User: The target is the AbiEi antitoxin C-terminal domain-containing protein from the Microgenomates group.

Target sequence: MESYNLSLLTKRLFESEFNLISSKTLREILGVKNERTYYRIVNDFISNEILVRIEKDKYYITNRAIDTFEIANFLYQPSYISLETALNYWGILSQFPFEITSVTVKKSIIKNYNEKKYSYGHVASKYFGMFTKKNNILIALPEKALFDQLYFASKGIKLIDFDEYDLSHINRKTFFEICHRLNANKEIINLSKKYIK

Starting nanobody, numbered sequentially: EVQLVESGGGLVQAGGSLRLSCAASGFTVSKNFMTWYRQAPGKEREWVAAINRQGNTFYADSVKGRFTISRDNSKNTVYLQMNSLKPEDTAVYYCNVNLEYRGSTIYEYWGQGTQVTVSS

Computed backbone of the complex, before any changes:
């Protein structure tokens, strides 16, 4: 039966660079080989409110401020913030979305954590990308967030009221360069030409 | 200056193995979301695998169980171990990283690619 110093392990955890942590990374930080001892430590961290379990094998470290965008990037990967959430972030859409919206190459899914909805919309591999890293958050550029929105509108999944959009943050040349580089289908192009001037 | 250089491609028979390397400079591999893509002639570019900052790995369904993405932080290099290769895996393989957008600089970086050809 392996003994451990919870205070020392807590210190290692708090000194790490991560706000959100997987079981794999947690095992590496703790340096514990015994499986029963590992689960005891995790249970002690949770019962002492040092860690909070977000879902199986995913935790956040409670001594840190945490951003819902960071949670979104972590819960379901590969993904990046896009759609209404990104459009709001860039000032294109003034309404705050009720959920944190992302796109992924994996199947579409909705995750719930701490009374917040995190949605992940499937995009074809050729349309996945053109996001940037901003403060360790992966988020679509303004033009790509709009492209992703138009993609879902072209599939009839979303409705767009362009009167609600401030397109002054959109570079028209950049937007259509994205369309050509991604080989966007006719429906996306037609919608885009109607509204992006 | 940011650079990605892929290597390790070649001709291999079906059922064989190859290991691709992506040597990175100008940024730290372990601090970034690193991705492999591939593109076969006449096909669209396809996402293959990714490794996040924590070392967690993700795979397209078509390669899951056969391919393994990994990294060596001391060499600032990402790897793609490809086992049980099929003719359908024939493509140019590209390494990718997306860094911080700074308005006037490119934020999306790609290597030149390395050819993998799987014969039957």

Model: All structures and effects described here come from comparing computed models, not from measurements.

User: What does N52G do to the nanobody?

Model: It is predicted to impair binding severely. Asn52 in CDR2 hydrogen-bonds to the target's Gln77. Glycine has no side chain to make that bond, and the variant has no reliable placement on the target, suggesting that Asn52 helps anchor the loop.

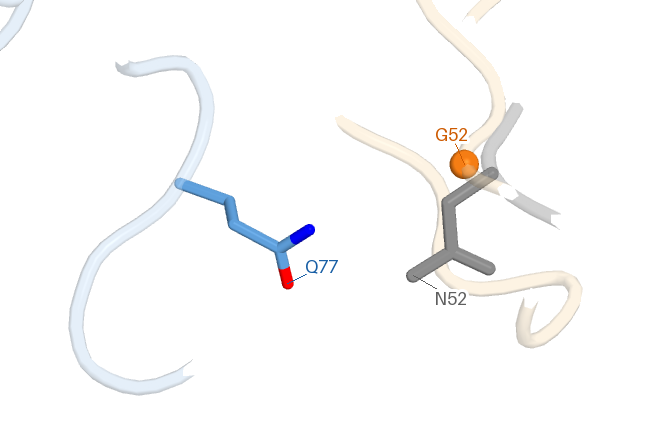
N52G beside Gln77, with the old side chain in gray, the new one in orange and target residues in blue. In every panel, a dashed line is a polar contact in that particular model; the text counts only contacts that most of the models share.

User: And G103Y?

Model: This replacement is predicted to be highly damaging, and the binding pose becomes uncertain. Gly103 in CDR3 makes no lasting contact with the target, so contacts do not explain the result. Tyrosine may restrict the shapes this version of the loop can adopt.

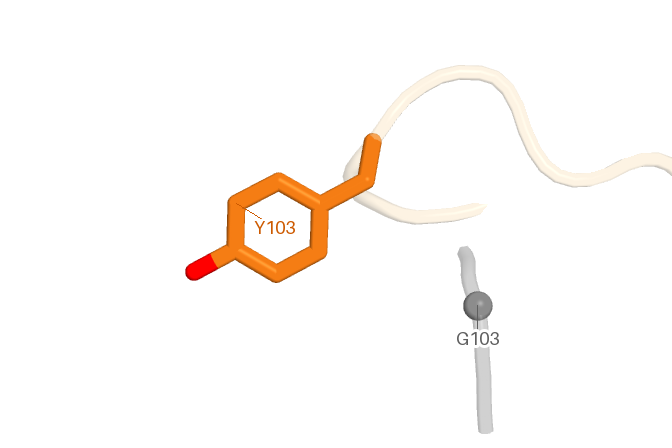
G103Y laid onto the parent's pose, with no target residue near enough to draw.

User: How does E100L fare?

Model: Binding is predicted to suffer greatly. Glu100 in CDR3 only grazes the target's Thr132 and Lys133, yet with leucine no convincing complex emerges. A branched, nonpolar side chain may fit poorly beside this stretch of strand.

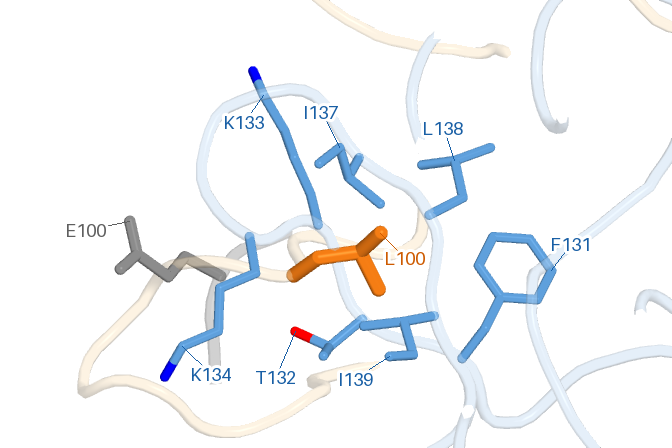
E100L laid onto the parent's pose, near target residues including Thr132, Lys133 and Lys134.

User: What about K31R/R53K/F58L?

Model: The combination is predicted to be very damaging. In the parent, the backbone of Lys31 in CDR1 bonds to the target's Lys133. In CDR2, Arg53 rests against target Phe18 and Asn136, and Phe58 against Gln77 and Pro78. The replacements look conservative, but the variant finds no dependable pose, and none can be blamed individually.

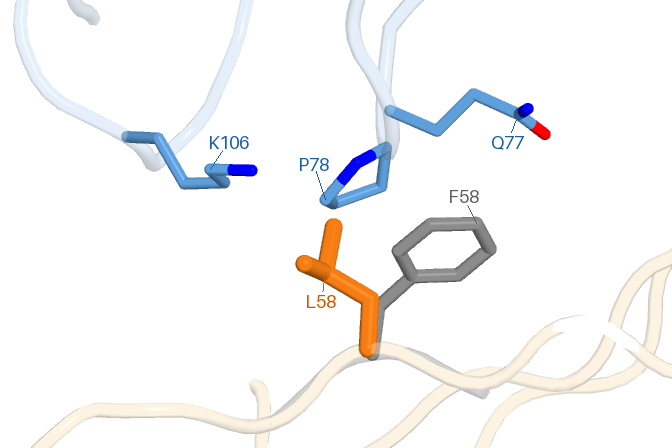
F58L laid onto the parent's pose, with target Gln77, Pro78 and Lys106.

User: What happens with E100G/R102S/T105P in CDR3?

Model: This variant is predicted to improve binding and becomes the parent. The replaced positions contribute little directly: Gly100 skims the target's Phe131 and Thr132, Ser102 stays clear, and Pro105 lightly meets Glu177 and Arg181.

Elsewhere, the nanobody's Asn98 gains a hydrogen bond to the target's Met130 backbone and Tyr107 reaches Ile178, while the nanobody's Asn32, Gln54 and Leu99 each lose a hydrogen bond. Glycine permits unusual turns and proline stiffens the chain, so the gain may come from a reshaped loop.

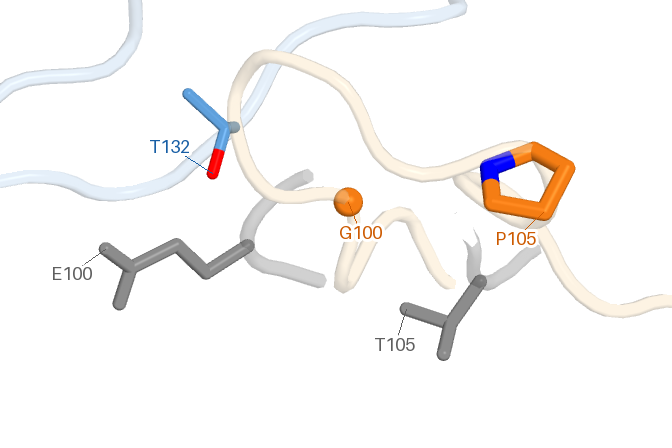
E100G and T105P with target Thr132, the old binder laid onto the new pose.

User: How does N52Y/G100T/Y101N compare with that parent?

Model: It is predicted to impair binding. Tyr52 gives up asparagine's bond to the target's Gln77, instead lying against Gln77 and Pro78 and bonding to the Ser79 backbone. Thr100 meets target Leu141, while Asn101 loses tyrosine's light contacts. The nanobody's Gln54 and Asn56 also lose hydrogen bonds to target Leu20, Thr25 and Ser22, so the larger ring may be displacing CDR2.

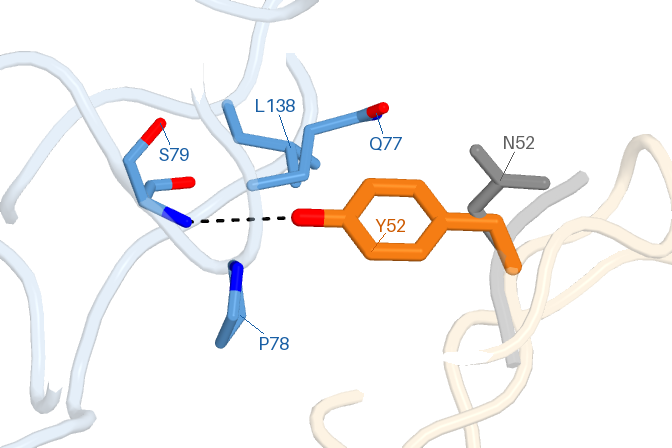
N52Y among target Gln77, Pro78, Ser79 and Leu138.

User: What is the effect of N56E?

Model: It is predicted to be advantageous and is carried forward. In CDR2, glutamate keeps asparagine's hydrogen bond to the target's Ser22, and its charge may make it a better acceptor.

Other contacts shift both ways. The nanobody's Ile106 reaches target Glu177 and Glu108 bonds to the Met130 backbone, while Gln54 lets go of target Thr25, and Tyr107 of Met130 and Ile178. The replacement accounts for the gain, but the mechanism is unclear.

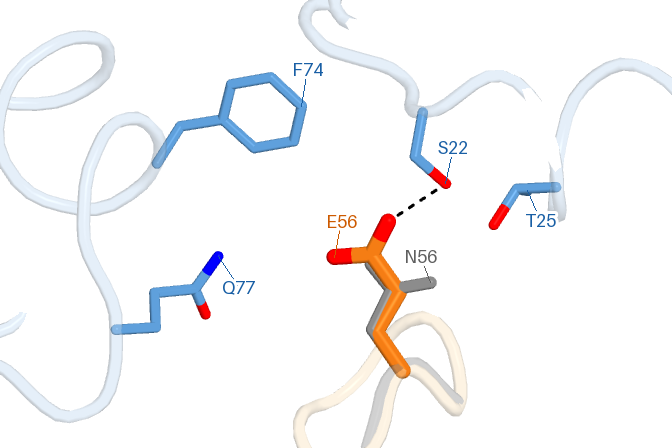
N56E with target Ser22, Thr25, Phe74 and Gln77.

User: And F33Q/N98K/Y107Q/E108Q?

Model: A large loss of binding is predicted, with no settled pose. In the parent, Phe33 in CDR1 covers the target's Pro78 and Leu138, and Tyr107 leans on Leu141. Asn98 and Glu108 both bond to the target's Met130 backbone. Removing two rings from nonpolar surfaces while placing a charge beside target Phe131 could plausibly undo the interface.

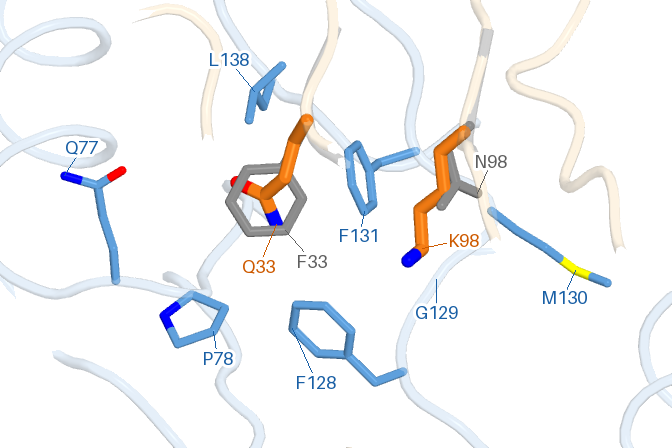
F33Q and N98K laid onto the parent's pose, near target Pro78, Met130, Phe131 and Leu138.

User: What do the predictions say about R53F/N98A/G103Y?

Model: They indicate sharply impaired binding. Phe53 removes a positive charge near the target's Lys133 and settles against Lys133 and Leu138, which looks favorable. Tyr103 makes no steady contact. Ala98 still touches target Phe131 but cannot bond to the Met130 backbone, and the framework's Trp47 loses target Lys106. The missing hydrogen bond is a plausible cause, although this variant does not isolate it.

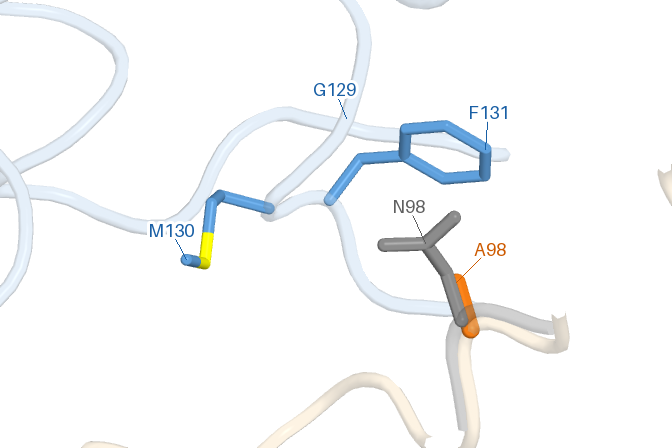
N98A beside target Gly129, Met130 and Phe131.

User: How about N32D/R53E/E56M/P105Q?

Model: These are predicted to be tolerated, with essentially no change, so the parent stays. Glu53 turns the like-charge pairing with the target's Lys133 into a salt bridge. Met56 exchanges the hydrogen bond to target Ser22 for packing against Ser22 and Phe74. Asp32 loses a faint contact with target Lys133, Gln105 loses proline's contact with Thr174, and Glu108 no longer bonds to Met130. Gains and losses may cancel.

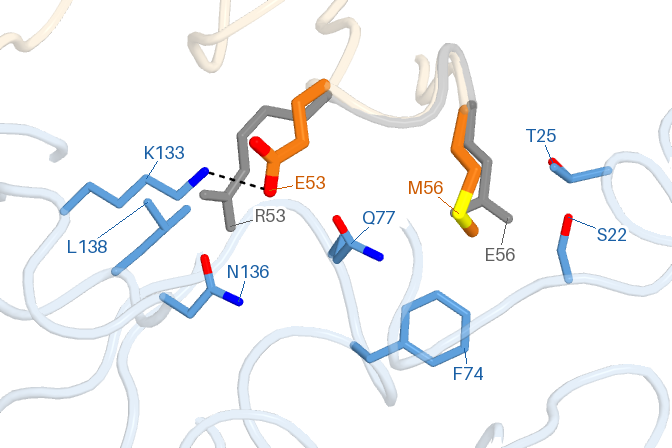
E56M and R53E with target residues including Ser22, Phe74 and Lys133.

User: What does Q54F/P105Q/E108L do?

Model: It is predicted to be severely damaging, leaving the nanobody's placement in doubt. The parent's Gln54 lies against the target's Phe18 and bonds to the Leu20 backbone, Pro105 touches Thr174, and Glu108 bonds to the Met130 backbone. Neither phenylalanine nor leucine can make those side-chain bonds. P105Q also appears in the tolerated variant, which casts more suspicion on the other two.

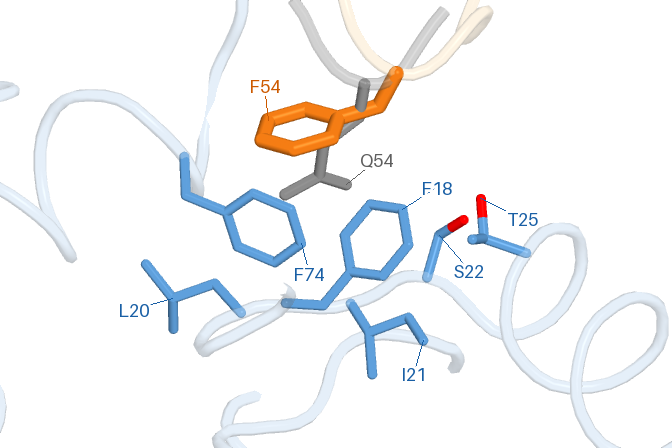
Q54F among target residues including Phe18, Leu20, Thr25 and Phe74.

User: And R53F/G103Y/S104G/E108Q?

Model: This set is predicted to improve binding and becomes the parent. Phe53 replaces the likely repulsion from the target's Lys133 with packing against Lys133 and Leu138. Gln108 stays against target Met130 without the backbone bond, and Tyr103 and Gly104 make no steady contacts. The nanobody's Phe33 gains target Phe131, and Tyr101 gains Pro142 and a hydrogen bond to Glu143, while Ile106 leaves Glu177 and Arg181.

Tyr103, damaging in the starting design, is accommodated here, perhaps because neighboring Gly104 restores flexibility. R53F and G103Y also occur in the impaired N98A variant, so their effect seems to depend on the accompanying residues.

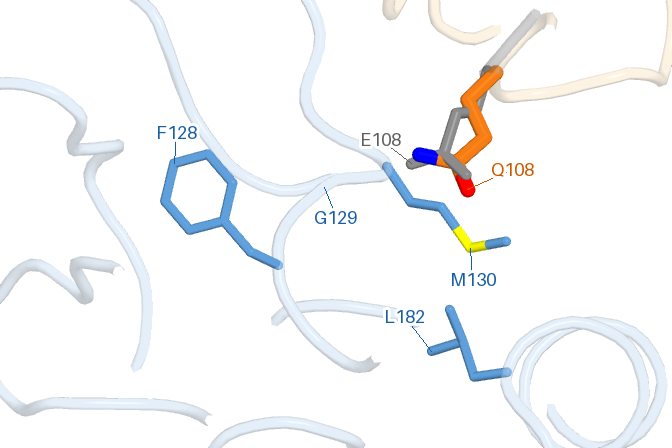
E108Q with target Phe128, Gly129, Met130 and Leu182.

User: What comes of F33V/A50F/Q54V/N98M?

Model: Binding is predicted to be much weaker, and no trustworthy pose results. Valine is probably too small to span the target's Pro78, Phe131 and Leu138 as Phe33 does. In CDR2, Phe50 adds bulk where alanine just reaches target Pro78. Val54 and Met98 cannot reproduce the bonds to the target's Leu20 and Met130 backbones. Any of these could contribute.

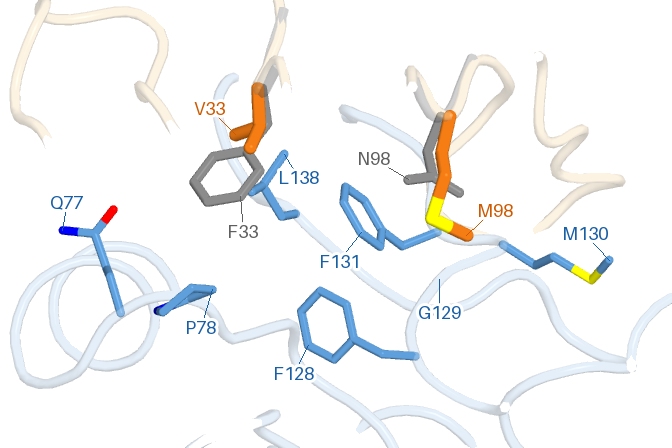
N98M and F33V laid onto the parent's pose, near target Pro78, Met130, Phe131 and Leu138.

User: How does K31E/Q54L/Y101R/Y107G fare?

Model: It is predicted to be about neutral, and the parent is retained. Glu31 keeps the backbone bond to the target's Lys133, and Leu54 keeps target Phe18 but loses the Leu20 bond. Arg101 trades tyrosine's packing and hydrogen bond for a salt bridge with target Glu143.

Gly107 abandons the target's Met130, Leu141, Thr174 and Ile178, though the nanobody's Ile106 moves onto Met130 and Glu177, which may compensate. Glu56 switches its bond from target Ser22 to Gln77.

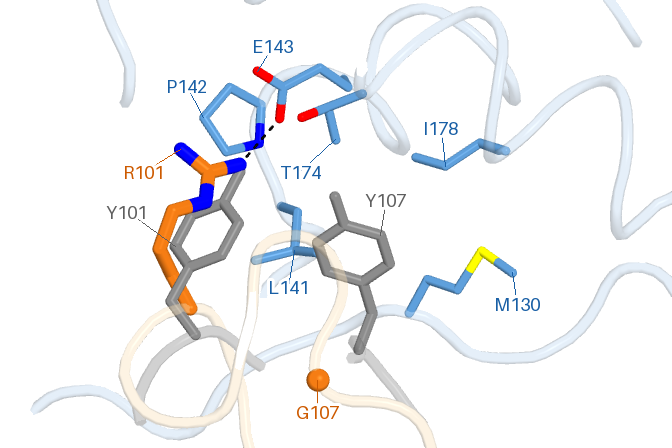
Y101R and Y107G with target residues including Met130, Leu141, Glu143 and Ile178.

User: What about Y101L/Y107L/Q108F?

Model: This variant is predicted to be damaging. Each leucine retains only the target's Leu141 from its tyrosine's wider contacts, and the bond to Glu143 disappears. Phe108 spreads over target Gly129, Met130 and Leu182 and bonds through its backbone to Arg181, apparently without making up the loss. In CDR1, Lys31 also loses its bond to target Lys133, and Phe33 its contact with Leu138.

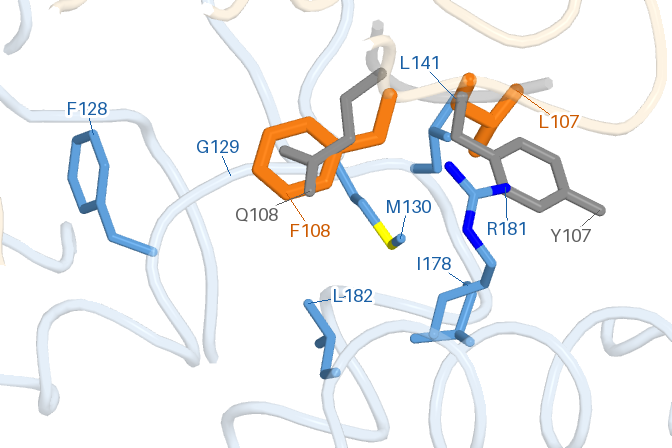
Q108F and Y107L with target residues including Met130, Leu141, Arg181 and Leu182.

User: And K31F?

Model: It is predicted to impair binding strongly. The backbone bond to the target's Lys133 gives way to a glancing contact. The nanobody's Phe58 also leaves target Pro78, although Ile106 gains Arg181. Since glutamate preserves the backbone bond, positive charge seems unnecessary here, and the ring may instead shift CDR1.

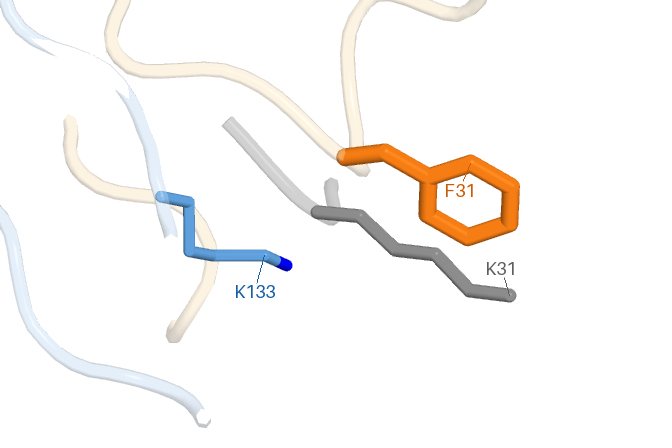
K31F beside target Lys133.

User: Which design is best overall, and what does this target want?

Model: The best carries R53F/N56E/E100G/R102S/G103Y/S104G/T105P/E108Q. It is predicted to bind far better than the start, with a confidently modelled interface.

Its sequence: EVQLVESGGGLVQAGGSLRLSCAASGFTVSKNFMTWYRQAPGKEREWVAAINFQGETFYADSVKGRFTISRDNSKNTVYLQMNSLKPEDTAVYYCNVNLGYSYGPIYQYWGQGTQVTVSS

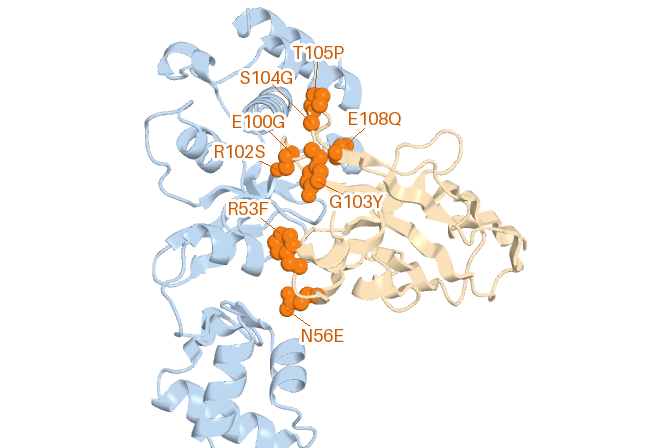
The final complex, with the target pale blue, the binder pale orange and side chains that differ from the start as orange spheres.

The predictions favor aromatic residues over the target's nonpolar patches: Phe33 on Pro78, Phe131 and Leu138, Phe53 on Lys133 and Leu138, and Phe58 on Gln77 and Pro78. Framework Trp47 and Glu44, never varied, add packing and a salt bridge to target Lys126.

They also favor polar side chains that make specific hydrogen bonds: Asn52 to target Gln77, Glu56 to Ser22, and Asn98 to the Met130 backbone. Position 31 appears to suit a flexible polar residue that preserves its backbone bond to target Lys133.

In CDR3, the favored design has glycines at 100 and 104, with Tyr101 and Tyr107 around the target's Leu141. Those tyrosines and Gln54 appear replaceable when other contacts compensate.

The predictions argue against glycine at 52, leucine at 100, phenylalanine at 31, and Tyr103 in the otherwise unchanged starting loop. Every variant replacing Phe33 or Asn98 is also predicted to bind far worse, although always alongside other replacements.